Nanobody variants against an AsnC family regulator

Target, an AsnC family transcriptional regulator from Roseobacteraceae (possibly a single domain): MTTCVFIQIRCKPGTTYRVAEEIALKEIHSELHSTSGEYDLLMKLYVPSGEDVGKYINDRLLDIPEIERTLTTLTFKAF

Starting nanobody: QVQLQESGGGLVQPGGSLRLSCAASGTDSGLGFVGWYRQAPGKERELVASIGISGRIHYAESVEGRFTISRDNVKNTLYLQMNSLKPEDTAMYYCRDFFRNSWGQGTQVTVSS

A model of the two together, with the target as the first chain:
């Protein structure tokens, strides 16, 4: 089964909307939100079963140079 | 849940023009990142044009200079003005909301003499 993952994304100043659009073009997100605080975006996505979660995410975000930092949270159960 | 409805397709001669519309309903937050795709028979669906949150526009090379994307935020409607149409533009044209991953049903554009 797929793995539900949340990723917080910090973008270079002034680039959040551009990064959000680049992410949306990749068609990987289930939800994408702008956020306050230390990070600028929160993304929910599902990683296909059998995939290396870290590799799957990195392969899809590496070509967005305005991303400065990510924080990935794996989930185990949705209530 | 956003619902997208395309219209304006039809049959037109080479060199002619059409204006496609995509009306959005079921959303209070309006149109954010939206665009047009097309799919010709036997081909993969391709991005034709998009318009982002800030109004940043992208065109596929094959249509740049001939097609113009625009958005009416009062009517929640996305447009595609298609000029100088060629037979190669024949396809089913789809409206897409990129953030919500929502698609319209499509409208057929046929360019032939």

The target site comprises a helical face (Y17, R18, A20, E21, E22, A24, L25), loop residues E27 and H29, and strand residues S30 and L32. Every structure and outcome here is computed, and none rests on a binding measurement. Numbering is sequential along each chain, not by an antibody scheme. Changed residues always belong to the nanobody, and the residues they contact belong to the target. The starting design is the first running best.

Variant 1. G52→A/S54→Y/R96→W. In CDR2, G52 and S54 graze E21, while R96 in CDR3 grazes E27. The variant is a poorer predicted binder, with no reliable placement on the target. Every change adds bulk, so crowding is a possible cause.

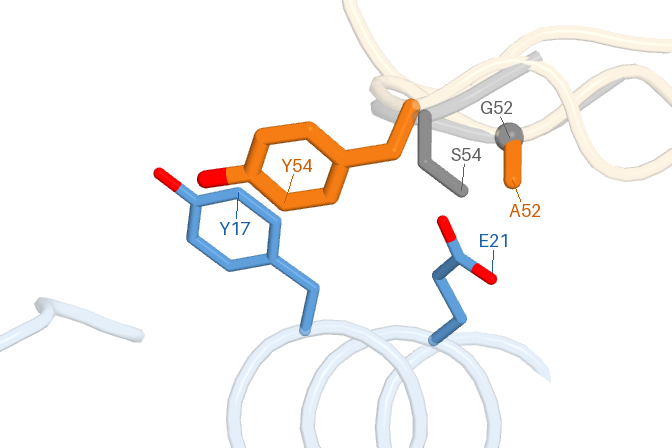
S54→Y and G52→A overlaid on the earlier pose by Y17 and E21, with old side chains gray, new ones orange and target residues blue. Throughout, dashed lines are the polar contacts of just the one model drawn; the text follows the consensus of the predictions, so the two can differ.

Variant 2. F33→D/R96→A. F33 in CDR1 rests against E21, A24 and L25, and R96 lies at the edge of E27. This is a far poorer predicted binder, and its pose is uncertain. Aspartate replaces a nonpolar ring with negative charge near E21, which probably compounds the loss of arginine at an acidic site.

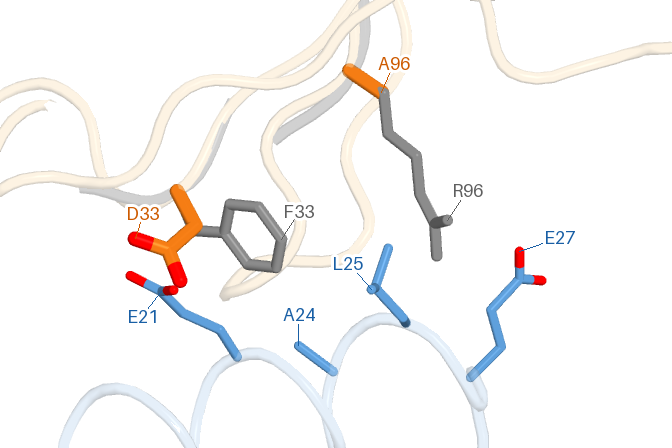
F33→D and R96→A overlaid on the earlier pose, with E21, A24, L25 and E27.

Variant 3. F33→K/I53→N/R96→H. Alongside F33 on the helix and R96 near E27, this alters I53 in CDR2, which leans on Y17 and hydrogen-bonds to E21 through its backbone. The result is a much poorer predicted binder without a dependable pose. Lysine might seem suited to E21, but losing two hydrophobic side chains may outweigh any attraction.

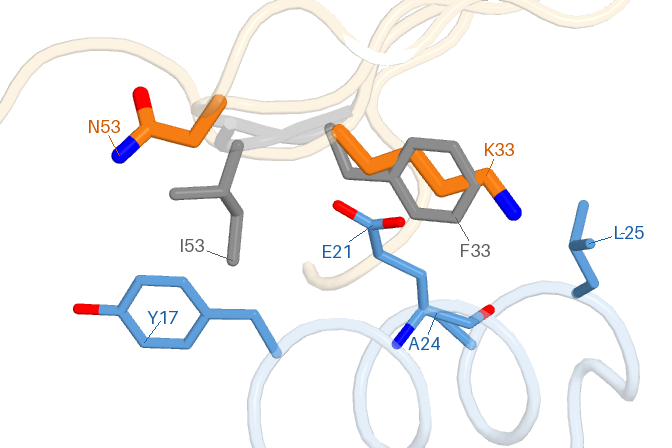
F33→K and I53→N overlaid on the earlier pose, with Y17, E21, A24 and L25.

Variant 4. I53→T/F99→G. I53 meets Y17 and E21, and F99 in CDR3 covers A20 and E21. The pair gives a far poorer predicted binder that cannot be placed with confidence. Glycine removes the ring and threonine makes position 53 more polar, so both probably weaken packing.

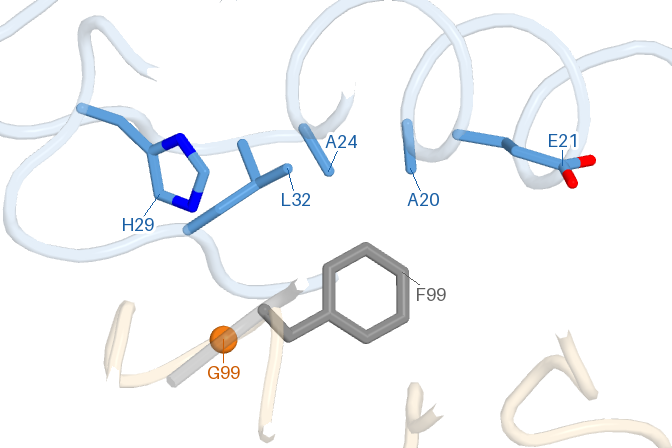
F99→G with A20, E21, A24, H29 and L32.

Variant 5. F33→Y/G52→K. F33 sits on E21, A24 and L25, and G52 just reaches E21. The variant is a much poorer predicted binder, with an unresolved binding mode. There may be no room for the added hydroxyl, the long lysine, or both.

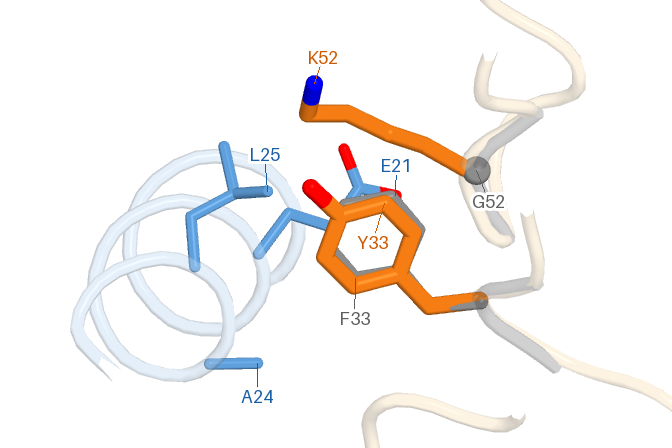
F33→Y and G52→K overlaid on the earlier pose beside E21, A24 and L25.

Variant 6. G52→Y/I53→K. Both residues lie by E21, and I53 also contacts Y17. A far poorer predicted binder results, and no trustworthy pose emerges. A ring in place of glycine could crowd the helix, while lysine puts charge into a hydrophobic contact.

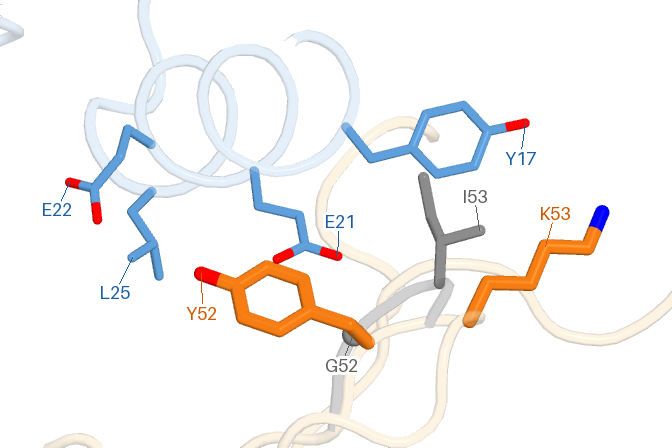
G52→Y and I53→K overlaid on the earlier pose, with Y17, E21, E22 and L25.

Variant 7. F33→L/N101→D. F33 touches E21, A24 and L25, whereas N101 in CDR3 has no persistent partner. This is a comparable predicted binder and is not kept. L33 holds E21 and L25 but loses A24, and D101 finds no partner. Nonpolar bulk seems to matter more than aromaticity at 33.

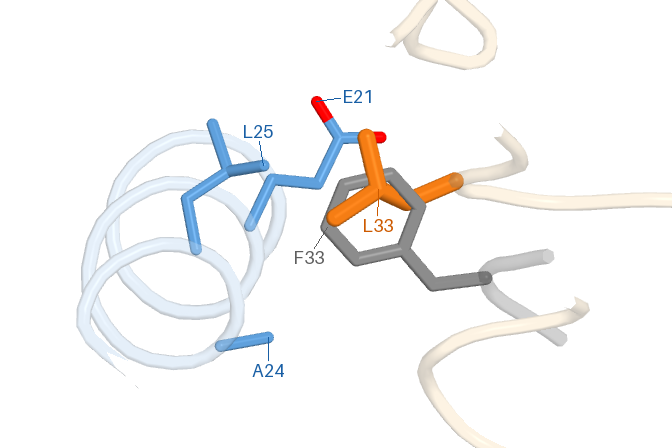
F33→L against E21, A24 and L25.

Variant 8. G52→W/F98→P. G52 skims E21, and F98 in CDR3 lies against L25. The variant is a far poorer predicted binder, lacking a credible pose. Tryptophan may not fit at 52, and proline both removes the aromatic ring and constrains the CDR3 backbone.

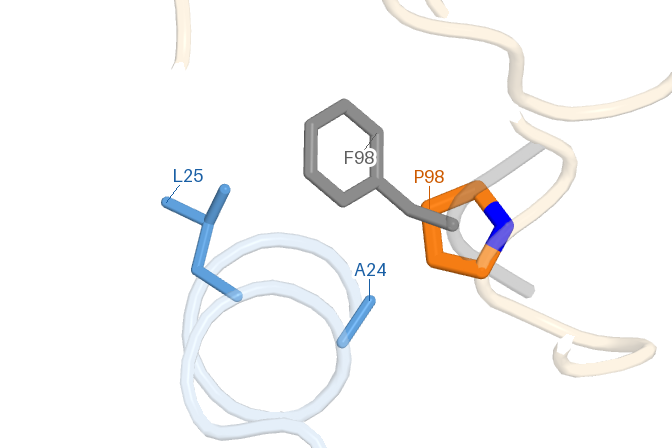
F98→P beside A24 and L25.

Variant 9. F33→L/R56→P. F33 contacts E21, A24 and L25. R56 in CDR2 forms a salt bridge with E22 and lies against R18 despite their like charges. The outcome is a poorer predicted binder of uncertain placement. Since variant 7 tolerates L33, suspicion falls on proline, which forfeits the bridge and may distort CDR2.

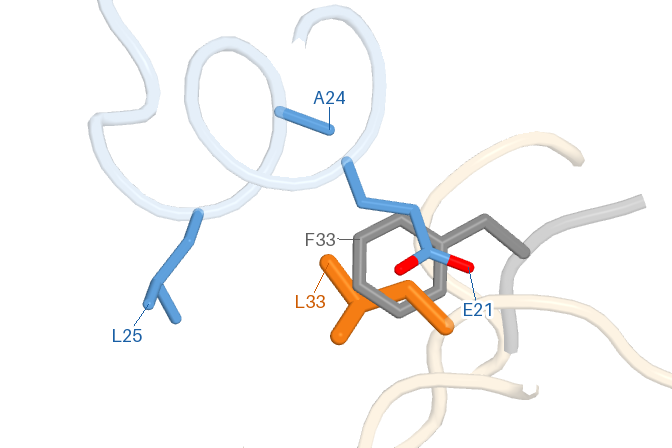
F33→L with E21, A24 and L25.

Variant 10. G52→A/R96→Y. The old residues lightly touch E21 and E27, respectively. The variant is an equivalent predicted binder, so the running best stands. A52 still grazes E21, and Y96 has no lasting contact. A methyl group apparently fits at 52, which points to Y54 or W96 as the trouble in variant 1.

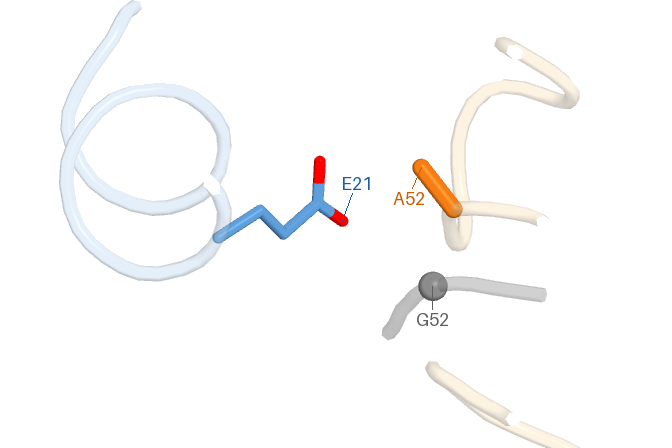
G52→A next to E21.

Variant 11. F33→V/I53→Y/R56→L. These positions supply packing on E21, A24, L25, Y17 and R18, plus the bridge to E22. Together the changes make a much poorer predicted binder with no convincing pose. Valine may be too short, tyrosine too large, and leucine cannot pair with glutamate, but their effects cannot be separated.

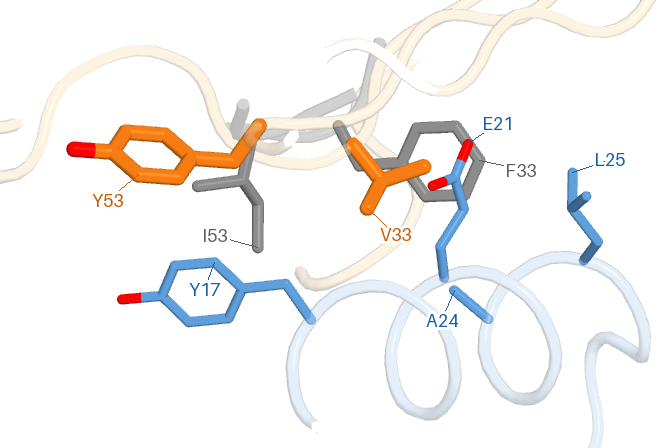
F33→V and I53→Y with Y17, E21, A24 and L25.

Variant 12. I53→V/S54→T. I53 engages Y17 and E21, and S54 brushes E21. This is about as good a predicted binder as the running best and is not carried forward. Both positions retain their contacts, and nanobody F98 gains a backbone hydrogen bond to H29. Valine probably works because it stays branched and nonpolar.

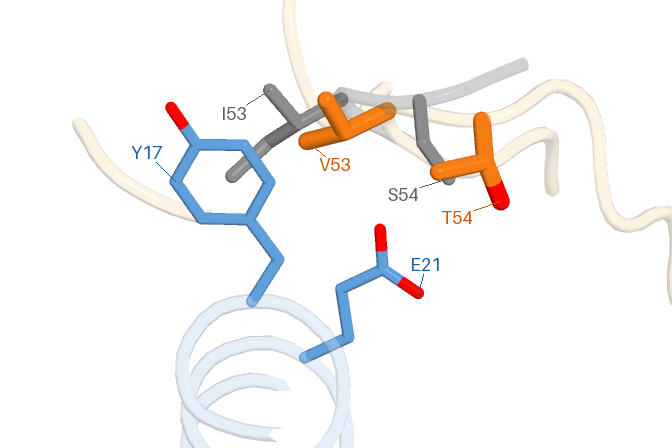
I53→V and S54→T near Y17 and E21.

Variant 13. S54→G/F98→D. S54 borders E21, and F98 rests on L25. The variant is a poorer predicted binder whose pose is unreliable. A carboxylate is an unlikely partner for leucine, and glycine may also loosen CDR2.

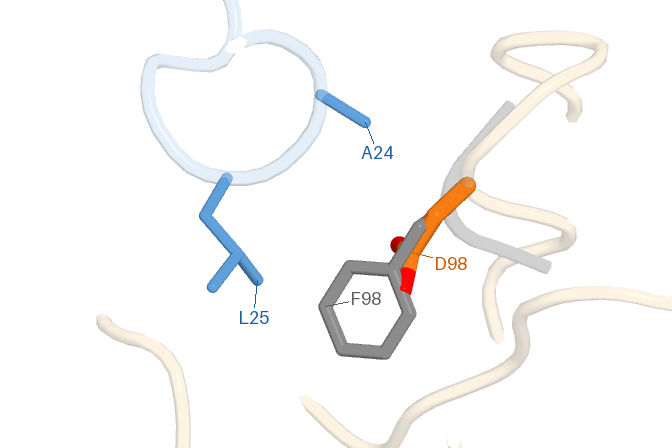
F98→D near A24 and L25.

Variant 14. V34→L/I53→V/F98→M. V34 in CDR1 has no regular target contact, I53 meets Y17 and E21, and F98 touches L25. This is a better predicted binder and becomes the running best. M98 reaches both A24 and L25 and hydrogen-bonds to H29 through its backbone, while nanobody N101 gains a hydrogen bond to the S30 backbone. V53 preserves the old contacts, and L34 makes no steady ones. Flexible methionine may fit the helix more closely, although L34 could help indirectly.

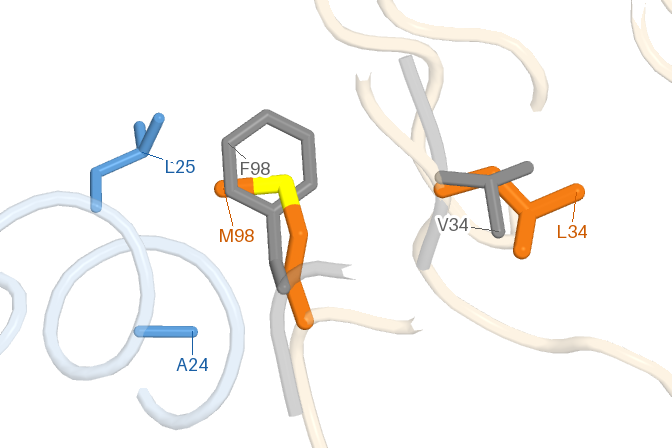
F98→M and V34→L, with A24 and L25.

Variant 15. S29→I/H58→R. Neither nanobody S29 in CDR1 nor H58 in CDR2 consistently touches the target. The pair yields a better predicted binder and the new running best. R58 forms salt bridges with E21 and E22 and lies along L25, while I29 stays out of steady contact. The R56–E22 bridge, M98–A24 packing and N101–S30 bond disappear. Arginine's reach and positive charge plausibly outweigh those losses, though its effect is not isolated.

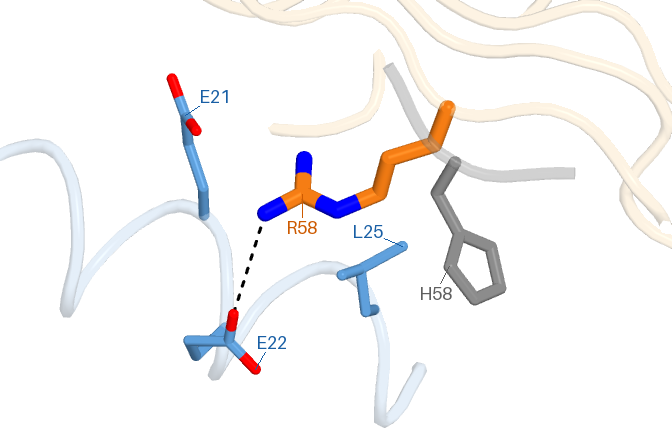
H58→R with E21, E22 and L25.

Variant 16. G32→I/I57→L. G32 in CDR1 and I57 in CDR2 both lack stable target contacts. The variant is a better predicted binder and takes over as the running best. Neither new residue gains a steady partner, but R56 regains its bridge to E22, R96 forms one to E27, and N101 settles against H29. The changes may reshape the loops, but the contacts do not show how.

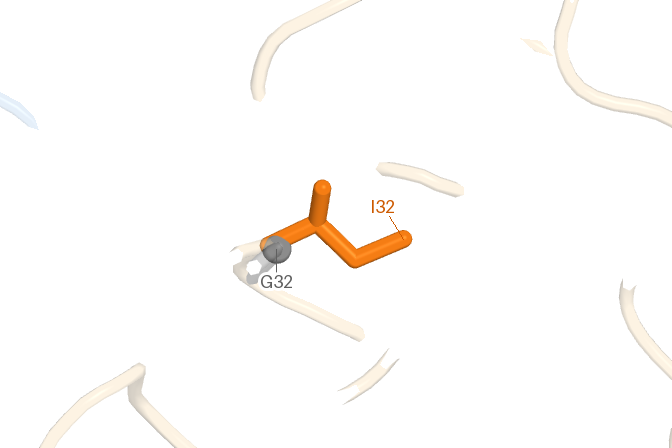
G32→I, with no target residue near enough to draw.

The best design overall is variant 16, which carries S29→I/G32→I/V34→L/I53→V/I57→L/H58→R/F98→M. It is a far better predicted binder than the start, with moderate confidence in its modelled interface.

Final sequence: QVQLQESGGGLVQPGGSLRLSCAASGTDIGLIFLGWYRQAPGKERELVASIGVSGRLRYAESVEGRFTISRDNVKNTLYLQMNSLKPEDTAMYYCRDMFRNSWGQGTQVTVSS

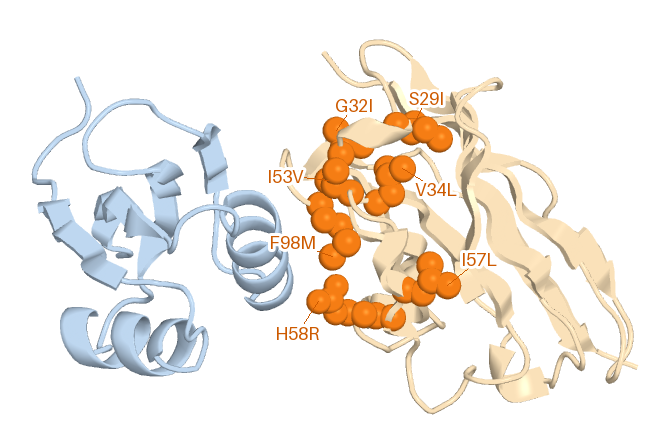
The final complex, with the target pale blue, the nanobody pale orange and side chains that differ from the start as orange spheres.

For this target, the predictions favor nonpolar side chains on the helix: phenylalanine or leucine at 33 over E21 and L25, isoleucine or valine at 53 against Y17, and phenylalanine at 99 over A20 and E21. Position 98 suits a hydrophobic residue, with methionine in the best design. Around this core they favor arginine at 56 and 58 for E22, with R58 also covering L25. R96 bridges to E27, though tyrosine is tolerated there in the starting design.

Hydrogen bonds complete the modelled interface: the V53 backbone to E21, framework Y37 to E27, the M98 and F99 backbones to H29, and N101 to the backbone of target H29 and S30.

The predictions favor keeping 52 and 54 small, and avoiding charged or polar replacements at 33, 53 and 98, proline at 56 or 98, and glycine at 99. Every variant combines changes, so these preferences for single positions remain inferences.